Substitutions in a nanobody against a Vibrio HPt domain-containing protein

The target is an HPt domain-containing protein from Vibrio: MYEIDESVFLLVTGTSYQSELGIRFRQIAVRTLRQISDGLVQDKESNKELAHKIKGIALSFGANEIARICLKLEQYDAVIRAHLGKEILSNISNALICLIDV

The starting nanobody, numbered sequentially along the chain, is: EVQLVESGGGVVQPGGSLRLSCAASGFSSSFNIMYWYRQAAGIERELIASIFRSGYTQYVDSVKGRFTISRDNSENTMYLQMNSLRAEDTGLYYCAAFTIRRSPGGRRRATDYWGQGTLVTVSS

A model of the two together, with the target as the first chain:
Amino acid sequence: MYEIDESVFLLVTGTSYQSELGIRFRQIAVRTLRQISDGLVQDKESNKELAHKIKGIALSFGANEIARICLKLEQYDAVIRAHLGKEILSNISNALICLIDV
Amino acid sequence: EVQLVESGGGVVQPGGSLRLSCAASGFSSSFNIMYWYRQAAGIERELIASIFRSGYTQYVDSVKGRFTISRDNSENTMYLQMNSLRAEDTGLYYCAAFTIRRSPGGRRRATDYWGQGTLVTVSS
């Protein structure tokens, strides 16, 4: 179950969704996730590194299930086939984009 | 009850084309993302294409240039145009859809729906 919690965002970042800083944070997060989802960044970074980036964003928004998936991708990078890992990263990035974007 | 129903599967020769449809019933809103997956016998289910409400699309490399995903948001219907079909495209094709619901307390929650699948066989 994928979800986000705006109260976690306030607690973690110290700012609200609607503030100038909160809007900028969300814009940067979405841009980063879009690049990962489109595969542009994957040419230059491992699936483990990308999972770590998504995890940081997910935790800032209280997206705990996505963060848990990212942790597993980091832990099992050596045994997960690269194509499967890329597919999972794309899927969770797309989900998180939709959850964050208002 | 929300249901996704695939149609358009069938038997086709290599090099041929098929158009798959995925229609939603029991849902009046527009899905945030819709997907096509496929599963061949003895293989893991594979995401092959996605389409956002905005019309933005993504494809895996194995289908780029051959498959085109599209959607009609007014009818909650998604399509997959499959051209230049190969034997390795044989499998059960599923649609899936993703929607976001707002909850009290500033929570947002994703809900997904899955179809039953439609069979595509590419054989001479």
């Amino acid at each position: 179950m994928y979800e986000i919690d705006e109260s976690v965002f306030l607690l973690v970042t110290g700012t609200s969704y609607q503030s100038e800083l909160g809007i900028r944070f969300r814009q940067i997060a979405v841009r980063t996730l879009r690049q990962i989802s489109d595969g542009l960044v994957q040419d230059k970074e491992s699936n483990k590194e990308l999972a770590h980036k998504i995890k940081g964003i997910a935790l800032s928004f209280g997206a705990n299930e996505i963060a848990r998936i990212c942790l597993k991708l980091e832990q099992y990078d050596a045994v997960i086939r690269a194509h499967l890992g890329k597919e999972i990263l794309s899927n969770i990035s797309n989900a998180l984009i939709c959850l964050i974007d208002v | 009850e929300v249901q996704l129903v695939e149609s358009g599967g069938g038997v086709v020769q290599p090099g041929g084309s098929l158009r798959l449809s995925c229609a939603a019933s029991g849902f009046s809103s527009s899905f945030n993302i819709m997907y096509w997956y496929r599963q061949a016998a003895g293989i893991e289910r594979e995401l092959i294409a996605s389409i956002f409400r905005s019309g933005y699309t993504q494809y895996v490399d194995s289908v780029k240039g051959r498959f085109t995903i599209s959607r009609d948001n007014s009818e909650n219907t998604m399509y997959l145009q499959m051209n230049s079909l190969r034997a390795e495209d044989t499998g059960l094709y599923y649609c899936a859809a993703f929607t976001i619901r707002r909850s009290p307390g500033g929570r947002r929650r994703a809900t997904d729906y899955w179809g039953q699948g439609t069979l595509v066989t590419v054989s001479s």

Every structure and outcome here comes from computational prediction, and none has been confirmed by experiment.

With p.Arg107Lys/p.Arg109Trp/p.Ala110Tyr in CDR3, predicted binding is much weaker than for the starting design. Originally, Arg107 forms salt bridges with target Glu3 and Asp5, Arg109 lies against target Met1 and Glu3, and Ala110 shares a backbone hydrogen bond with target Tyr2. The variant cannot be placed reliably, so the cause is unclear.

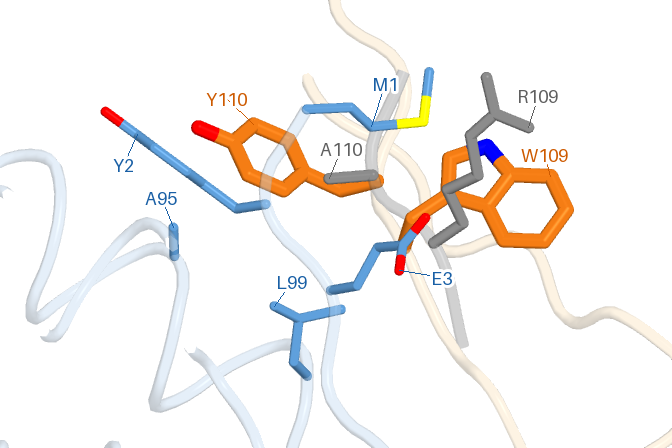
Substitutions p.Arg109Trp/p.Ala110Tyr near target Met1, Tyr2 and Glu3, with old side chains gray, new ones orange and target residues blue. Throughout, dashed lines are the polar contacts of just the one model drawn; the description keeps to bonds found in a majority of the models.

Predicted affinity rises with p.Ile100Val in CDR3, and this design becomes the running best. Valine touches target Cys98 and Leu99 just as isoleucine does. A hydrophobic side chain one carbon smaller may fit more comfortably, though the contacts do not explain the gain.

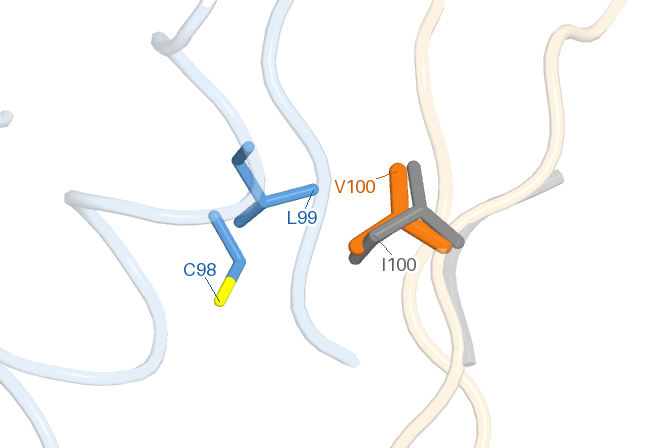
Substitution p.Ile100Val beside target Cys98 and Leu99.

The combination p.Phe52Glu/p.Tyr56His/p.Gly105Arg is expected to reduce affinity. In CDR2, position 52 trades packing against target Asn94 and Cys98 for a salt bridge with Arg34, while His56 keeps contact with target Arg34 but loses the hydrogen bond to Asp38. CDR3 position 105 only grazes target Asp5 either way. The new charge pair apparently cannot repay the losses.

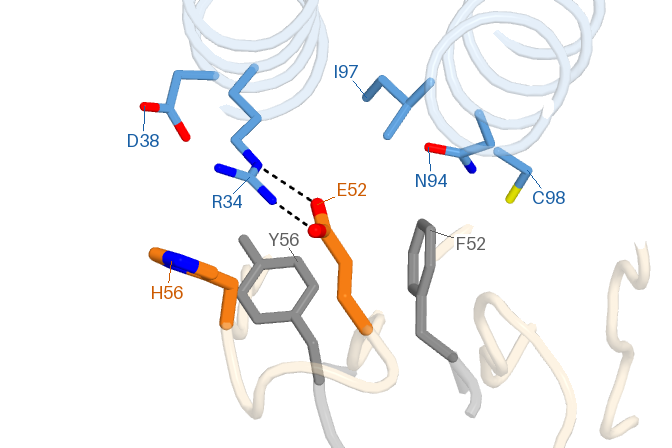
Substitutions p.Phe52Glu/p.Tyr56His with target Arg34, Asp38, Asn94 and Cys98.

For p.Tyr56Lys/p.Phe98Tyr/p.Val100Phe, predicted affinity falls sharply, and no dependable complex emerges. The design removes the tyrosine that bonds to target Asp38 and enlarges two CDR3 residues resting on target Ala95, Cys98 and Leu99. Both the lost bond and crowding are plausible causes.

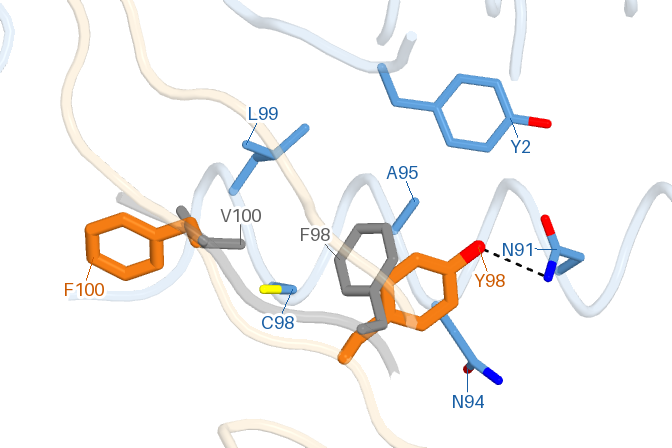
Substitutions p.Phe98Tyr/p.Val100Phe near target Ala95, Cys98 and Leu99.

On its own, p.Phe52Leu is expected to hurt badly. The CDR2 phenylalanine lies against Asn94 and Cys98 on a target helix, whereas leucine only brushes target Arg34 and Asn94. Hydrophobicity alone seems insufficient here, probably because leucine lacks the ring's reach and flat face.

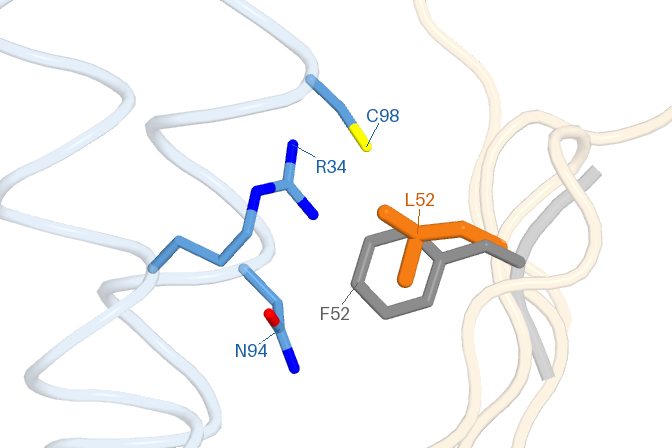
Substitution p.Phe52Leu with target Arg34, Asn94 and Cys98.

Predicted binding is far weaker with p.Asn32Ile/p.Gln58His/p.Gly106Tyr. In the running best, Asn32 in CDR1 touches target Cys98, Gln58 in CDR2 hydrogen-bonds to target Ser37, Asp38 and Asn94, and Gly106 in CDR3 pairs with the backbone of target Glu6. The variant's placement is too uncertain to show which contacts survive.

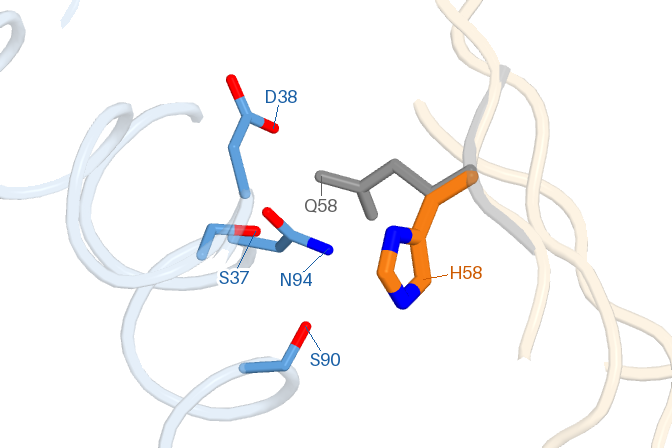
Substitution p.Gln58His, laid onto the earlier pose, near target Ser37, Asp38 and Asn94.

In CDR1, p.Tyr35His lowers predicted affinity. Tyrosine makes only glancing contact with target Asn91 and Asn94, and histidine makes none that lasts. Binder Leu47 and Tyr56 also lose packing against target Glu87 and Asp38, respectively, which suggests that Tyr35 supports the interface indirectly.

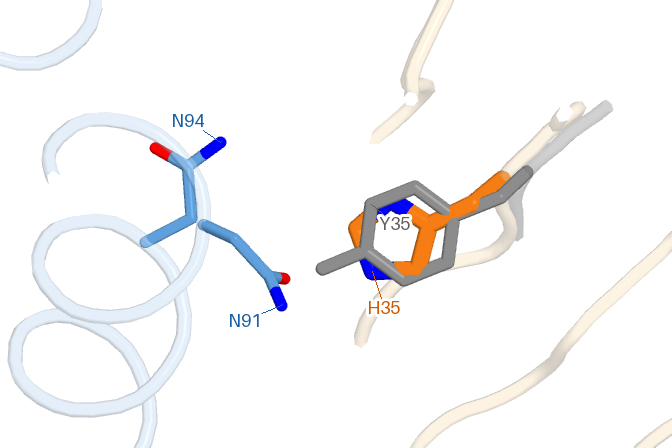
Substitution p.Tyr35His beside target Asn91 and Asn94.

Together, p.Phe52Leu/p.Gln58Tyr/p.Ala110Val are expected to reduce affinity greatly. There is no trustworthy pose to show what becomes of the hydrogen bonds made by binder Gln58 and Ala110. Losing the ring against target Asn94 and Cys98 could be explanation enough, since p.Phe52Leu is already costly alone.

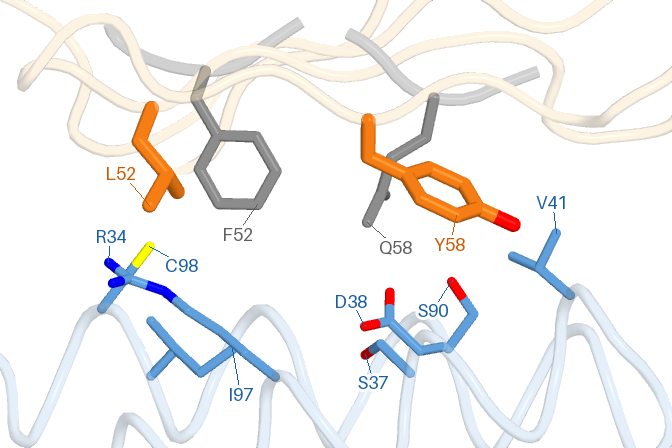
Substitutions p.Phe52Leu/p.Gln58Tyr near target Arg34, Ser37, Asp38 and Cys98.

Predicted affinity falls steeply for p.Gln58Ala/p.Val100Ile, again without a reliable pose. Alanine cannot make glutamine's side-chain hydrogen bonds to target Ser37, Asp38 and Asn94, and isoleucine reverses the earlier favorable change beside target Cys98 and Leu99. Their shares of the loss cannot be separated.

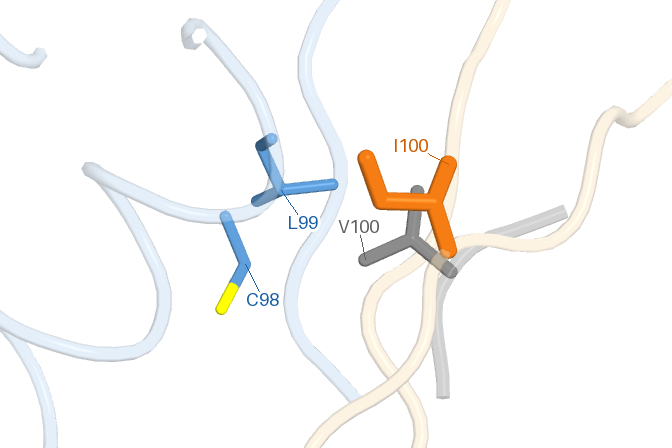
Substitution p.Val100Ile with target Cys98 and Leu99.

With p.Tyr56Leu alone, predicted binding is much weaker. Leucine still touches target Arg34 but gives up both packing and a hydrogen bond with Asp38, and binder Gln58 loses its bond to that aspartate too. New contacts elsewhere do not compensate. Tyrosine probably suits this spot because its ring offers a packing surface while its hydroxyl can reach the carboxylate.

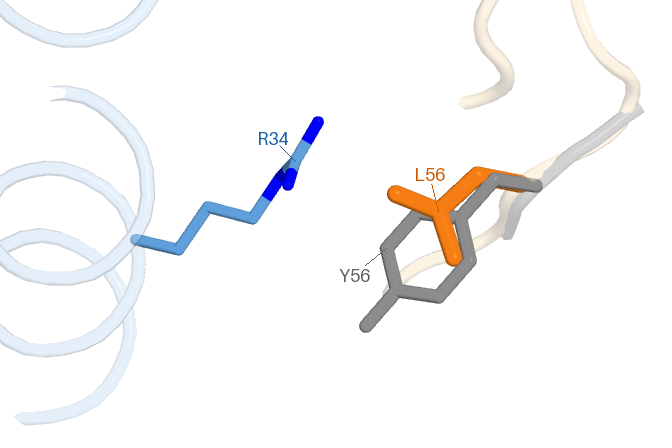
Substitution p.Tyr56Leu beside target Arg34, with the old binder laid onto the new pose.

The pair p.Ile33Met/p.Phe98Met is expected to enhance affinity and is carried forward. Both positions keep their partners: target Asn94 and Cys98 for Met33 in CDR1, and target Ala95 and Cys98 for Met98 in CDR3. Binder Phe52 and Ala110 gain contact with target Ile97 and Leu99, respectively, although a few other contacts disappear. Flexible methionines may let the binder settle better against the helix.

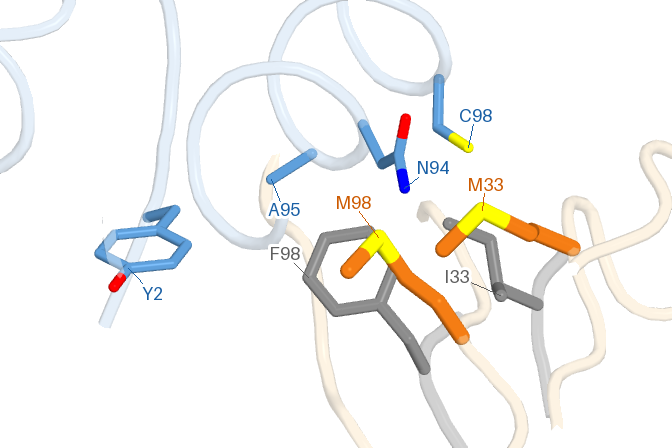
Substitutions p.Ile33Met/p.Phe98Met with target Tyr2, Asn94, Ala95 and Cys98.

Adding p.Ser50His/p.Phe52Val/p.Arg109Val makes predicted affinity fall heavily. CDR2 position 50 stays marginal, but Val52 loses all the ring's contacts with target Asn94, Ile97 and Cys98. Val109 keeps target Met1 and drops the salt bridge to Glu3. The missing ring is a likely contributor, given the earlier leucine result.

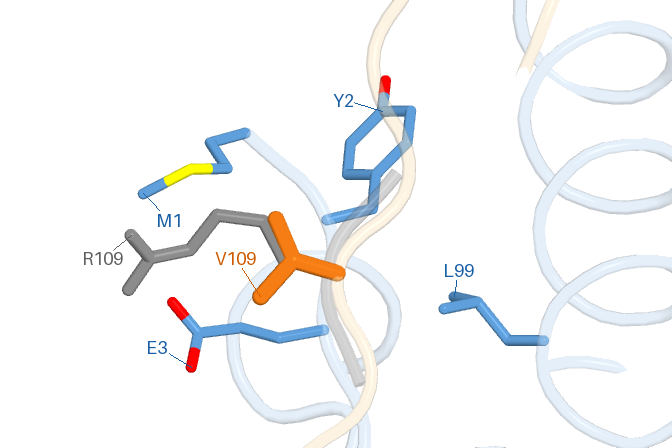
Substitution p.Arg109Val near target Met1, Tyr2 and Glu3.

The design with p.Asn32Val/p.Arg107Trp has weaker predicted binding. Val32 still touches target Cys98, while Trp107 exchanges the salt bridge with target Glu3 for a backbone bond to Ile4 and packing against target Ile4 and Val102. The pose shifts, and the backbone bond to target Glu6 passes from binder Gly106 to Gly105, suggesting a less favorable alignment of CDR3.

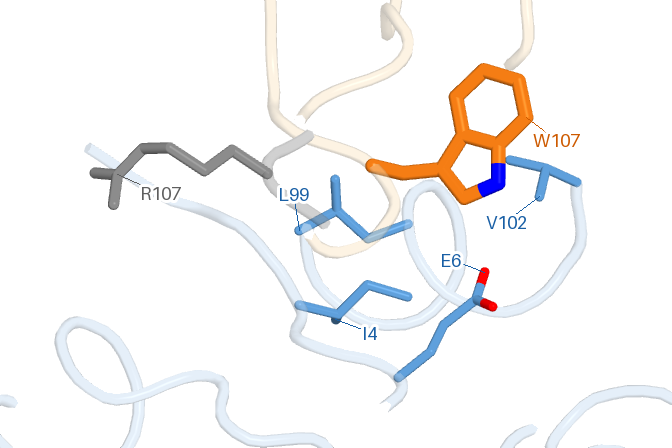
Substitution p.Arg107Trp near target Ile4, Glu6 and Val102, with the old binder laid onto the new pose.

Introducing p.Phe52Trp/p.Arg108Phe is expected to hurt severely. Tryptophan retains target Asn94 and Cys98 but loses Ile97. In CDR3, Phe108 preserves the backbone bond to target Ile4 but forfeits arginine's salt bridges with target Glu6 and Asp101, along with its contacts to Tyr17 and Leu99. Either substitution could be responsible.

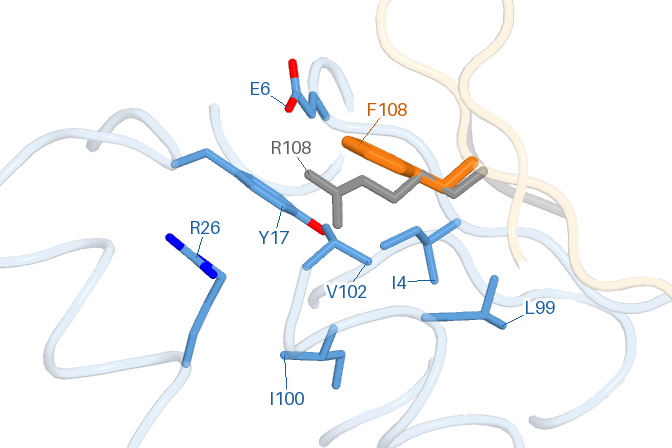
Substitution p.Arg108Phe among target Ile4, Glu6, Tyr17 and Leu99.

Predicted affinity falls with p.Gln58Arg. Glutamine hydrogen-bonds to target Ser37 and Asn94, whereas arginine merely skims Ser37, and the binder's framework Leu47 loses its backbone bond to target Glu87. Arginine may be too long to use these polar partners.

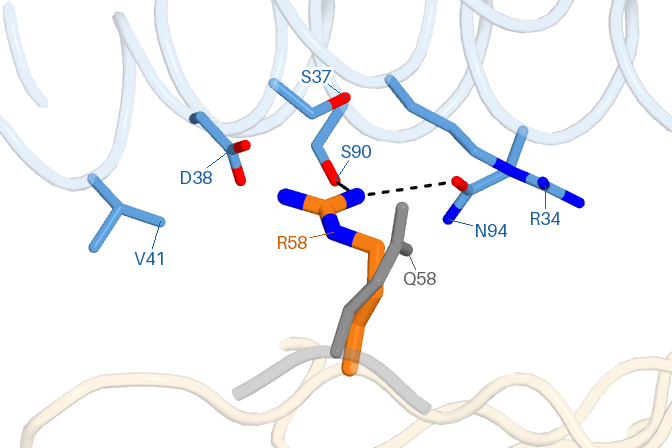
Substitution p.Gln58Arg near target Ser37, Asp38 and Asn94.

With p.Gln58Ala/p.Arg108Tyr, predicted affinity is about unchanged, and the running best stays. Ala58 loses the bonds to target Ser37 and Asn94. Tyr108 lacks arginine's salt bridges but keeps target Ile4 and Tyr17 and hydrogen-bonds to Glu6, which also gains a salt bridge from binder Arg102. These gains may offset the losses, so neither original side chain looks indispensable.

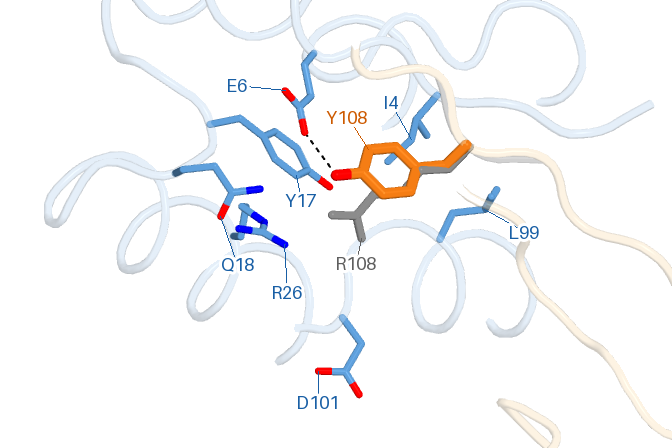
Substitution p.Arg108Tyr among target Ile4, Glu6, Tyr17 and Asp101.

For p.Phe52Gln/p.Gln58His, predicted binding is far weaker. His58 bonds to the backbone of target Ser37 and rests against Asp38, but Gln52 makes only faint contact with target Arg34, Asn94 and Ile97. This again suggests that the phenylalanine's packing is hard to replace.

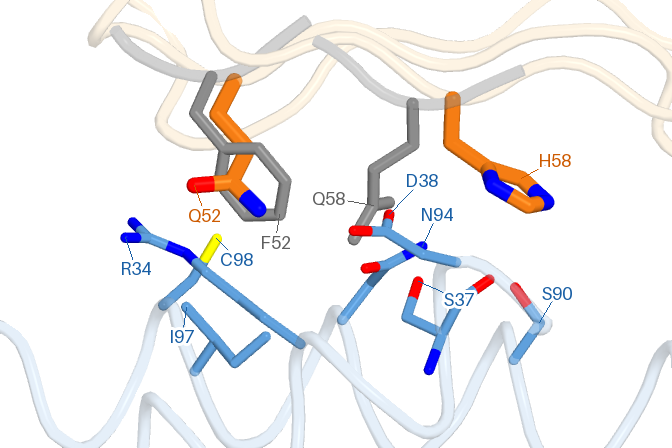
Substitutions p.Phe52Gln/p.Gln58His with target Ser37, Asp38, Asn94 and Ile97.

Predicted affinity rises with p.Ser54Asp/p.Arg109Ile/p.Ala110Leu, and all three join the running best. In CDR2, Asp54 forms a salt bridge with target Arg34, which serine hardly reaches. Ile109 keeps target Met1 but loses Glu3. Leu110 retains the backbone bond to target Tyr2 and extends its packing from Leu99 to Tyr2 and Ala95. Binder Arg53 also pairs with target Asp101. The added charge pairs and hydrophobic coverage plausibly outweigh several lost polar contacts.

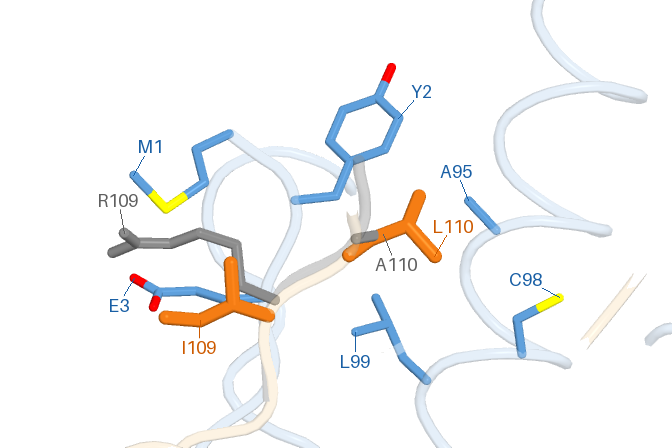
Substitutions p.Arg109Ile/p.Ala110Leu with target Met1, Tyr2, Ala95 and Leu99.

The pair p.Gln58Asn/p.Ser103Thr is expected to help and is kept. Gln58 is by now only loosely engaged, while the shorter asparagine bonds to the backbone of target Ser37 and sits against Asp38. Binder Arg102 gains a salt bridge with target Glu6. CDR3 position 103 has no lasting target contact either way, so any contribution from it is unexplained, and the two effects cannot be separated.

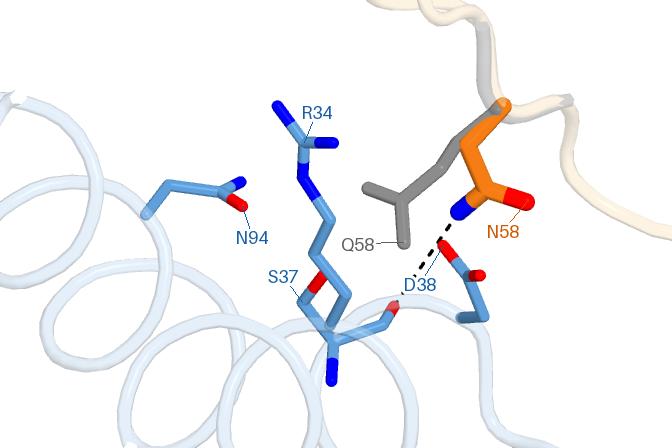
Substitution p.Gln58Asn near target Arg34, Ser37, Asp38 and Asn94.

The best design overall carries p.Ile33Met/p.Ser54Asp/p.Gln58Asn/p.Phe98Met/p.Ile100Val/p.Ser103Thr/p.Arg109Ile/p.Ala110Leu. Its interface is confidently modelled, and its predicted binding is much stronger than at the start. Its sequence is: EVQLVESGGGVVQPGGSLRLSCAASGFSSSFNMMYWYRQAAGIERELIASIFRDGYTNYVDSVKGRFTISRDNSENTMYLQMNSLRAEDTGLYYCAAMTVRRTPGGRRILTDYWGQGTLVTVSS

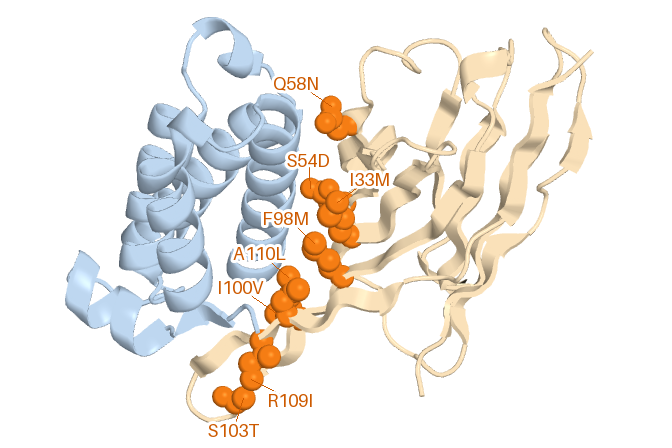
The final complex, with the target pale blue, the binder pale orange and side chains that differ from the start as orange spheres.

Against this target, the predictions favor closely fitted, mostly hydrophobic packing on the helix spanning target Asn94 to Leu99. The binder supplies it with phenylalanine at 52, methionines at 33 and 98, a small valine at 100 and leucine at 110. Facing target Arg34, Ser37 and Asp38, they favor an acid at 54, tyrosine at 56 and a short amide at 58. Of the retained substitutions, only p.Ile100Val is supported in isolation.

Along the target's N-terminal segment, the favored designs keep backbone hydrogen bonds from binder positions 106, 108 and 110, with arginines at 102, 107 and 108 meeting target Glu3, Glu6 and Asp101. Position 109 can do without its charge. The predictions argue against replacing binder Phe52 or Tyr56, and against histidine at 35 or arginine at 58. Aromatic residues at 100, 106, 107, 109 or 110 also deserve caution, though that evidence comes only from combined substitutions.